The binder covers a two-part surface on its target, an OB domain-containing protein: a largely hydrophobic helix near the N-terminus, and a more polar patch of loops, helix and strands beyond it. All structures and binding changes here are computed rather than measured.

Target sequence: MDTITRFSLLSIVLGLTGLYFISNLEPELVKISEIDKTYLNKIVSTSGKVRNLYISNSSTLFLVLEENGKKIDVVMFRASNINLGKGDYVLVKGEVCLYKNKLEIIAREIKKL

Starting design, a two-helix minibinder of 63 residues: QSLAERIFEIKESLMKKATENLGGILVRKRRGSSSEEAYLLERLLYIFDFFVSNALKFIIELQ

Here is the predicted structure of the unmutated complex.
């Protein structure tokens, strides 16, 4: 195996490993009050108390997260095996989206604290 | 589908996910007093993408 092939294979392994670690970085915790349109289409982590919670027939979870008097809607598609209730403290990781002129989070992960 | 094509698809998926996660971190860091580590991570992201893309080109050309 020649030198160029060895460097090329090493570059692929190192590059993919680096991309994997960056792709799995946890976002810093962002307060609900700090989430605005500058976060549109970005991944954030936020925490709060579950104020309201509803699971539709299509397995879509709708909840309202509250912290310090501020609220944000959280939606999680294909939410199966959710063990959450009103009053639970949770950490939500997801994408900030605009829906009917209102910011919401499309959750990828919800973790009970 | 060749091995090179599969590796390219994995790279594109990781790049998309990394860009989305890093974007949120960069918005938060722009509001803070220190942002240089976040911009370094962004540069590293593109460096890793460059290495994988160019290494795949070399391997394809050697076939």
């Amino acid at each position: 195996m020649d030198t160029i092939t060895r460097f090329s294979l090493l570059s692929i392994v190192l590059g993919l490993t680096g991309l994997y670690f960056i792709s799995n970085l946890e976002p810093e915790l962002v307060k609900i009050s700090e989430i605005d349109k500058t976060y549109l289409n970005k991944i954030v982590s936020t925490s709060g108390k579950v104020r309201n919670l509803y699971i539709s027939n299509s397995s879509t979870l709708f909840l309202v997260l509250e912290e310090n008097g501020k609220k944000i809607d959280v939606v999680m598609f294909r939410a199966s095996n959710i063990n959450l209730g009103k009053g639970d403290y949770v950490l939500v990781k997801g994408e900030v989206c605009l829906y009917k002129n209102k910011l919401e989070i499309i959750a990828r992960e919800i973790k009970k604290l | 589908q060749s091995l090179a094509e599969r590796i390219f698809e994995i790279k594109e998926s990781l790049m998309k996910k990394a860009t989305e996660n890093l974007g949120g971190i960069l918005v938060r860091k722009r509001r803070g007093s220190s942002s240089e580590e976040a911009y370094l991570l962004e540069r590293l992201l593109y460096i890793f993408d460059f290495f994988v893309s160019n290494a795949l080109k070399f391997i394809i050309e050697l076939q």

The binder's second helix lies along the target's hydrophobic helix, while its first reaches across to the polar patch. The starting design is the initial lead, and each candidate is built from, and compared with, the current lead. Residues marked "target" belong to the target, and all others to the binder.

What does p.Val27Ala/p.Phe48Leu/p.Leu56Gln do to the starting design?

Result: It is predicted to impair binding and is dropped. Val27 rested on target Thr38, Tyr39 and Lys42, Phe48 on target Gly15, Gly18, Leu19 and Ile22, and Leu56 on target Ile12. The candidate has no reliable pose, perhaps because three hydrophobic contacts become smaller or more polar at once.

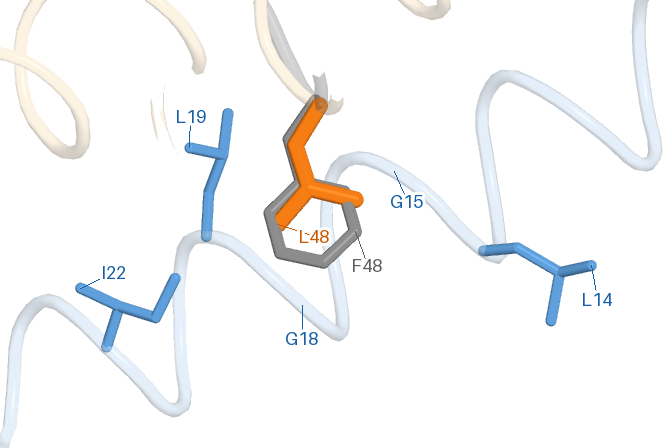
Position 48 in p.Phe48Leu, old side chain gray and new orange, with target Gly15, Gly18, Leu19 and Ile22 in blue. Dashes in these pictures mark polar contacts in a single prediction; the description keeps to bonds found in a majority of the models.

How does p.Arg28Lys/p.Arg31Lys, in the first helix, fare?

Result: It comes out ahead in the prediction and becomes the current lead. Lys28 keeps the salt bridge to target Glu34, trades the one to target Glu28 for packing, and hydrogen-bonds to the backbone of target Leu29. Lys31 retains target Asp36 and Thr38 but releases the backbone of target Glu34. Lys29 loses its bridge to target Glu28. Positive charge suits this acidic patch, though that alone does not explain the gain.

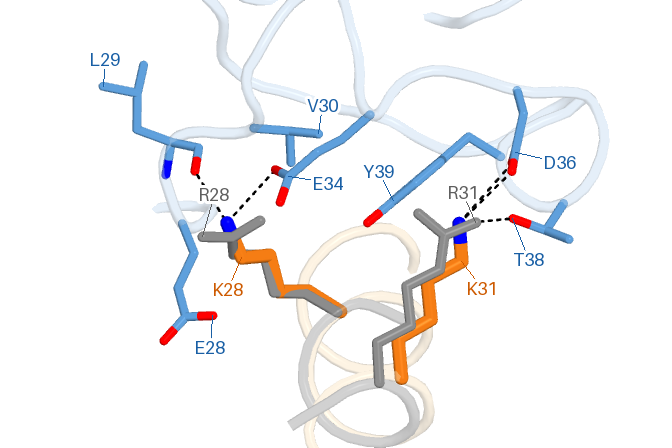
The p.Arg28Lys/p.Arg31Lys mutations near target Glu28, Glu34, Asp36 and Thr38.

What follows from p.Val27Trp/p.Phe48Ser/p.Val52Met?

Result: The candidate is predicted to diminish binding sharply, so the lead stands. No dependable pose emerges. Val52 sat against target Gly15 and Leu16, and serine at 48 probably cannot cover the exposed glycines as a flat ring does. Tryptophan and methionine may also crowd the valines' sites.

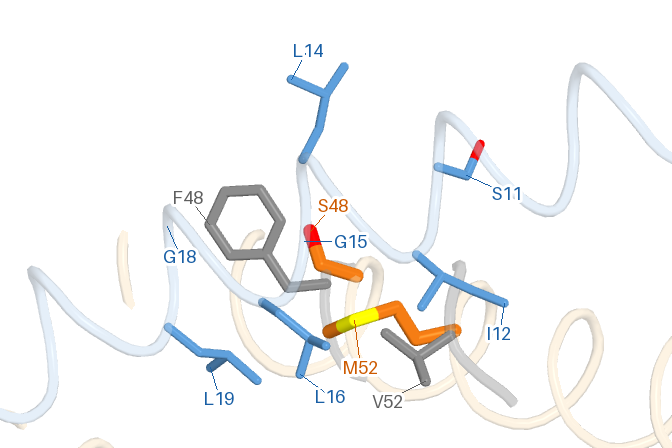
The p.Phe48Ser/p.Val52Met mutations beside target Gly15, Leu16, Gly18 and Leu19.

And p.Gly23Glu/p.Lys31His/p.Asp49Met?

Result: This falls far behind in the prediction and is discarded. Its placement is uncertain. Gly23 and Asp49 only grazed target Lys42 and Leu19, respectively. Histidine, shorter than lysine and mostly neutral, may fail to sustain the salt bridge to target Asp36.

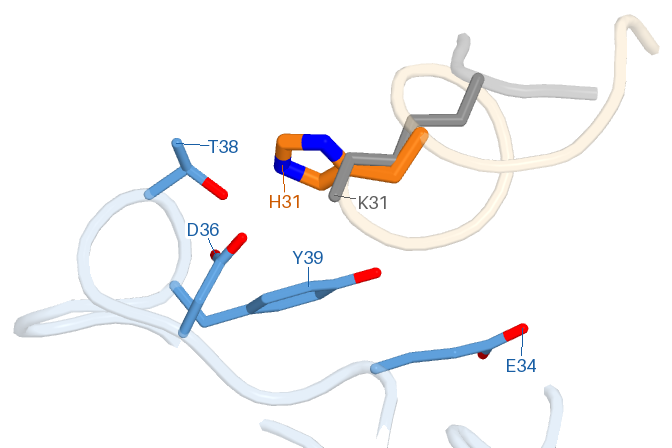
The p.Lys31His mutation near target Asp36 and Thr38.

What is the effect of p.Ile10Phe/p.Leu45Ala, one mutation in each helix?

Result: The pair is predicted to impair binding and is not kept. Phe10 packs against target Leu16, which isoleucine only brushed, and Leu14 gains contact with target Ser23. Ala45 still meets target Ile22, but its lone methyl presumably buries less surface than leucine.

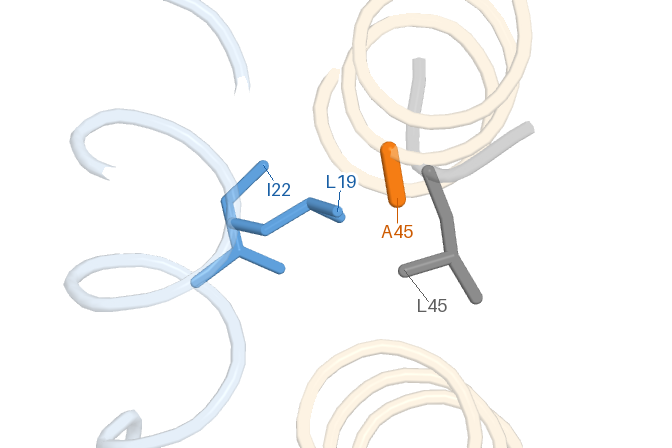
The p.Leu45Ala mutation beside target Leu19 and Ile22.

How does p.Lys11His/p.Lys17Leu/p.Thr19Glu compare?

Result: It is predicted to boost binding and takes over as lead. The contacts offer little explanation. His11 loosens lysine's packing on target Leu16 and Leu19, Leu17 loosens that on target Ser23, and position 19 still has no steady partner. Asn21 shifts its hydrogen bond from the backbone of target Ser23 to that of target Ile22. Glu20 now packs against target Ile43, but lies near the like-charged target Glu95.

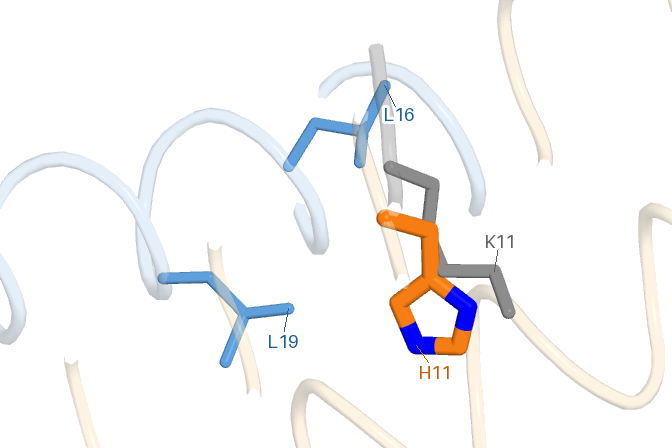
The p.Lys11His mutation beside target Leu16 and Leu19.

Where does p.Ala18Met/p.Ile25Val/p.Asp49Glu land?

Result: Far behind in the prediction, leaving the lead unchanged. The binder cannot be placed with confidence. Ala18 nestled against target Ile22 and Ser23, where methionine may not fit. Valine also shortens the side chain that touched target Leu25, while position 49 was only marginally in contact.

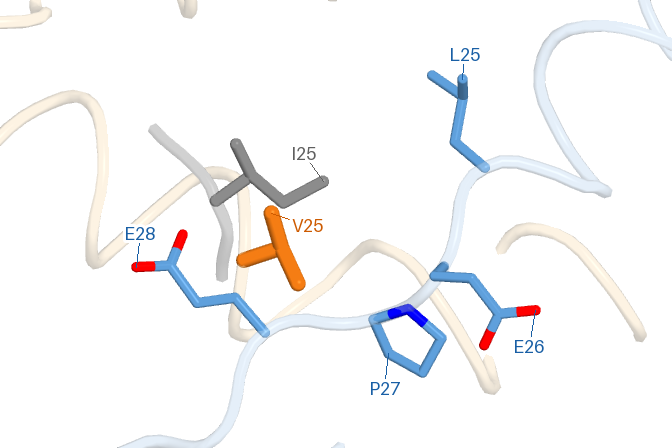
The p.Ile25Val mutation by the target loop from Leu25 to Glu28.

What happens with p.Leu17Ile/p.Glu20Lys/p.Lys28Val?

Result: Predicted binding improves, and this becomes the current lead. Glu20 bridged to target Arg108 while lying near target Glu95. Lys20 reverses that arrangement, bridging to and packing against the glutamate while lying near the arginine, and keeps the backbone hydrogen bond with target Ile43. Ile17 settles on target Ser23. Val28 gives up lysine's polar bonds and packs against target Glu28 and Tyr39. Any of the three could contribute.

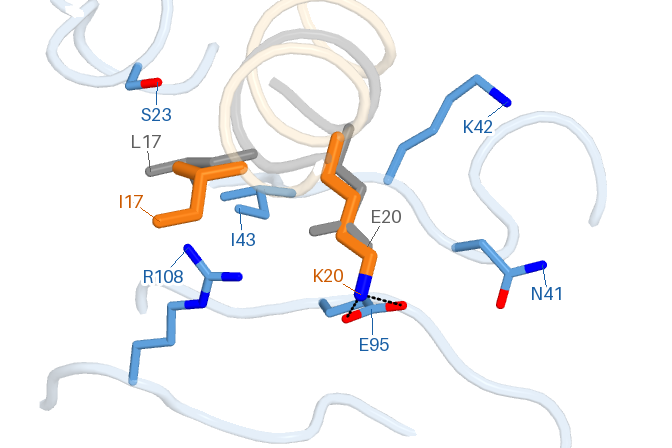
The p.Leu17Ile/p.Glu20Lys mutations with target Ser23, Ile43, Glu95 and Arg108.

What does p.Leu14Thr/p.Lys20Glu/p.Ala55Asn bring?

Result: It is predicted to impair binding severely and is set aside. Thr14 keeps target Leu19 but loses target Tyr20 and the backbone bond to target Ser23. Glu20 again pairs with target Arg108, close to target Glu95. Asn55 adds a hydrogen bond to target Ser8, while Phe51 leaves target Ser11. Reduced packing at 14 and acid facing acid at 20 are both plausible costs.

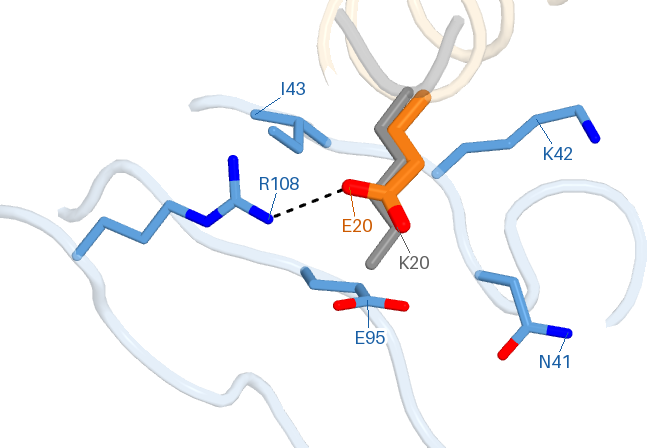
The p.Lys20Glu mutation near target Ile43, Glu95 and Arg108.

How about p.Leu14Arg/p.Lys20Arg/p.Val52Ala?

Result: The candidate comes out far behind in the prediction and is not carried forward. Most contacts survive: Arg20 still bridges to target Glu95, Ala52 still meets target Gly15 and Leu16, and Arg14 adds a hydrogen bond to the backbone of target Leu16. The cost may lie in putting a charge among hydrophobic residues at 14, or in thinner packing at 52.

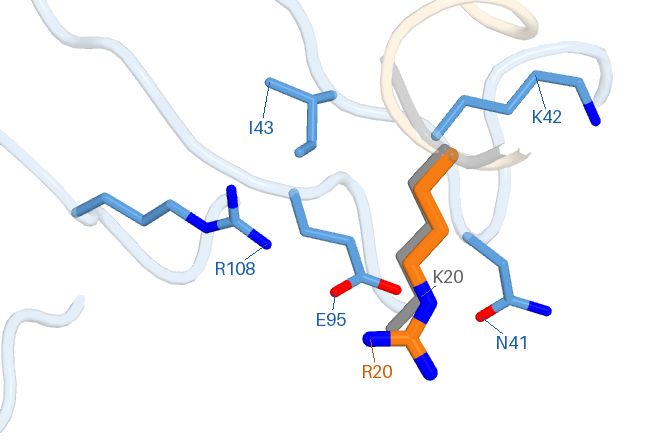
The p.Lys20Arg mutation near target Ile43, Glu95 and Arg108.

What comes of p.Leu14Tyr/p.Gly24Lys/p.Leu45Lys?

Result: Predicted binding is greatly diminished, and the lead holds. No trustworthy pose is found. Tyrosine may be too bulky for leucine's place against target Leu19 and Tyr20. Lys45 puts a charge where leucine met target Ile22, and Lys24 adds a long side chain where glycine skimmed target Tyr39, Lys42 and their neighbors.

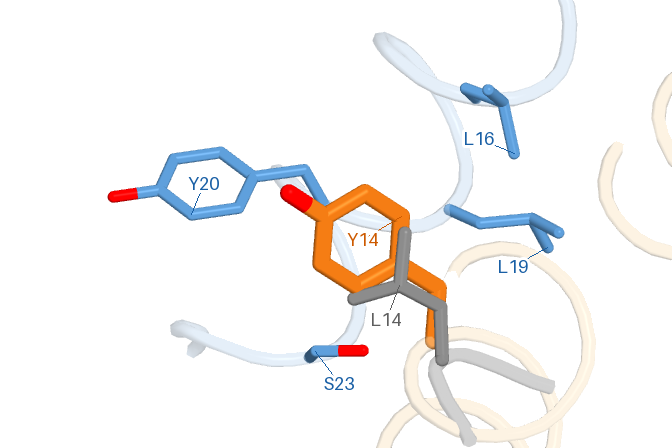
The p.Leu14Tyr variant laid onto the earlier design's pose, with target Leu16, Leu19, Tyr20 and Ser23.

How does p.His11Lys/p.Lys20Glu/p.Val28Arg perform?

Result: It is predicted to diminish binding greatly and is dropped. Without a settled pose, no new contacts can be read. Lys20's bridge to target Glu95 is given up, and Val28, which packed on target Tyr39, is replaced. Yet all three incoming residues were in the starting design, so their effect seems to depend on the surrounding sequence.

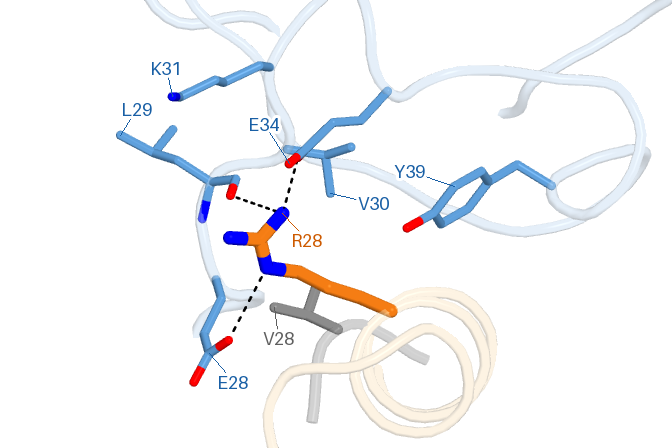
The p.Val28Arg mutation near target Glu28, Glu34 and Tyr39.

What is the outcome of p.Leu22Ala/p.Leu45Ile/p.Asp49Leu?

Result: It trails far behind in the prediction and is not retained. Its pose is unresolved. Both leucines packed against target Ile22, so altering them together may disturb that cluster. Asp49 only grazed target Leu19, but could matter in ways the contacts do not show.

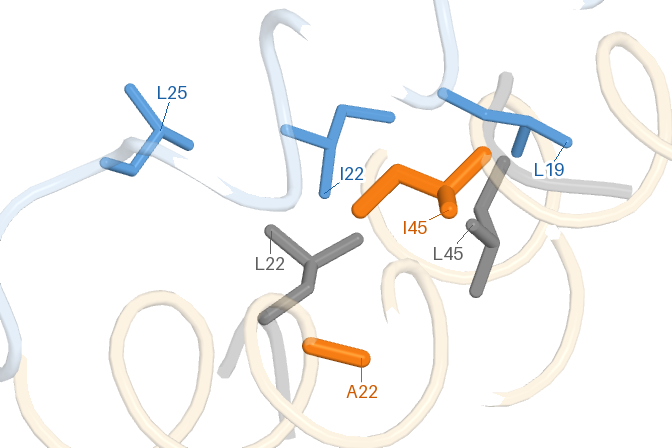
The p.Leu22Ala/p.Leu45Ile mutations laid onto the earlier design's pose, with target Leu19, Ile22 and Leu25.

What does p.His11Val/p.Val27Leu/p.Val28Tyr change?

Result: It is predicted to impair binding heavily, so the lead remains. Val11 is as peripheral as histidine, and Leu27 keeps valine's partners. Tyr28 exchanges target Tyr39 for target Val30, and Asn21 loses its bond to the backbone of target Ile22. The larger side chains may nudge the helix out of position.

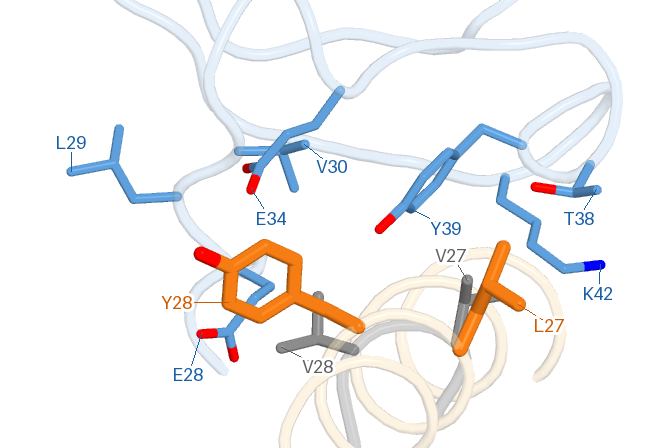
The p.Val27Leu/p.Val28Tyr mutations with target Glu28, Val30, Thr38, Tyr39 and Lys42.

How does p.Ile7Ala/p.Asp49Gln/p.Phe58Lys turn out?

Result: It lands far behind in the prediction and is discarded. Ala7 loses a faint touch on target Ile12 and Leu16, positions 49 and 58 stay marginal, and Phe51 leaves target Ser11. Such small contact changes do not explain so large a drop.

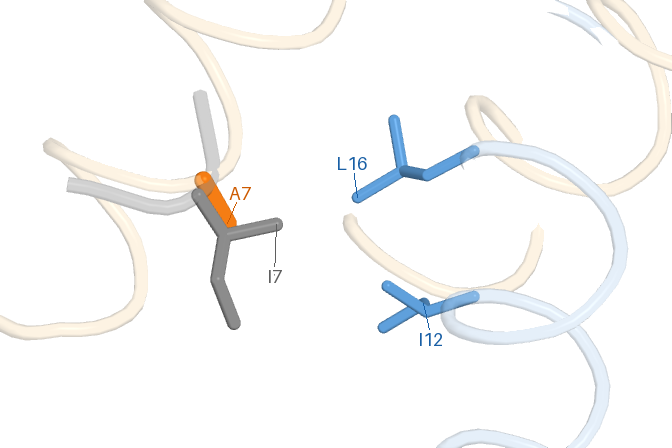
The p.Ile7Ala mutation near target Ile12 and Leu16.

What results from p.Leu22Ala/p.Lys31Arg/p.Phe51Leu?

Result: The combination is predicted to improve binding and becomes the lead. Leu51 packs against target Leu14 and Gly15, whereas phenylalanine met target Ser11. Arg31 keeps the bonds to target Asp36 and Thr38. Ala22 nearly lets go of target Ile22, but Leu41 now packs there, and Ile10 and Leu14 both engage target Leu16. Fuller hydrophobic coverage may explain the gain. Evidently p.Leu22Ala is tolerated here, with Leu45 and Asp49 intact.

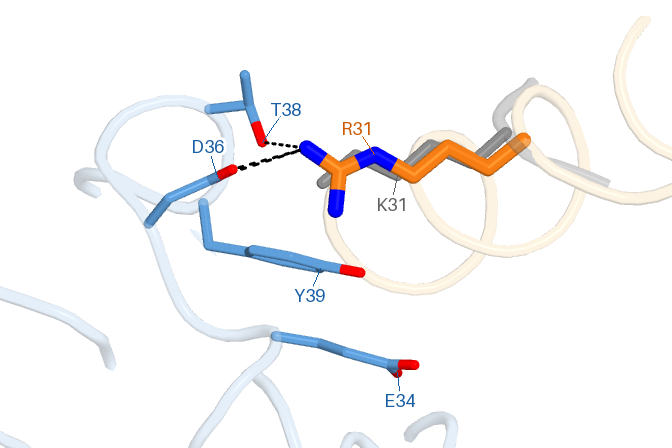
The p.Lys31Arg mutation near target Asp36 and Thr38.

This candidate is the best overall, with a confidently modelled interface and predicted binding far better than the start. Its net changes are p.Lys11His/p.Lys17Ile/p.Thr19Glu/p.Glu20Lys/p.Leu22Ala/p.Arg28Val/p.Phe51Leu.

Final design: QSLAERIFEIHESLMKIAEKNAGGILVVKRRGSSSEEAYLLERLLYIFDFLVSNALKFIIELQ

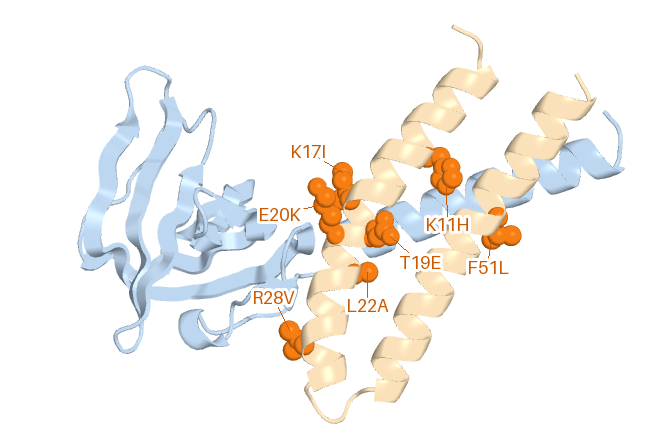
The final complex, target pale blue and binder pale orange, with side chains that differ from the start as orange spheres.

What, then, does this target want? Since mutations always came in groups, the advice for any single position is an inference. Along the target's hydrophobic helix, the predictions favor close nonpolar packing: Leu14 on target Leu16, Leu19 and Tyr20, Phe48 over target Gly15 and Gly18, and a small Ala18 with Leu41 and Leu45 around target Ile22. Leu51, Val52, Ala55, Leu56 and Ile59 continue that coverage toward the target's N-terminus.

On the polar patch, they favor compact valines at 27 and 28 against target Tyr39, lysine at 20 facing target Glu95, and arginine or lysine at 31 for target Asp36 and Thr38. Asn21 anchors to the target backbone.

The predictions argue against polar or charged residues at 14, 45 and 48, less bulk at 45 and 48, and more bulk at 18, 24 and 27. They also favor keeping Asp49: it scarcely meets the target, yet every candidate that replaced it fell far behind.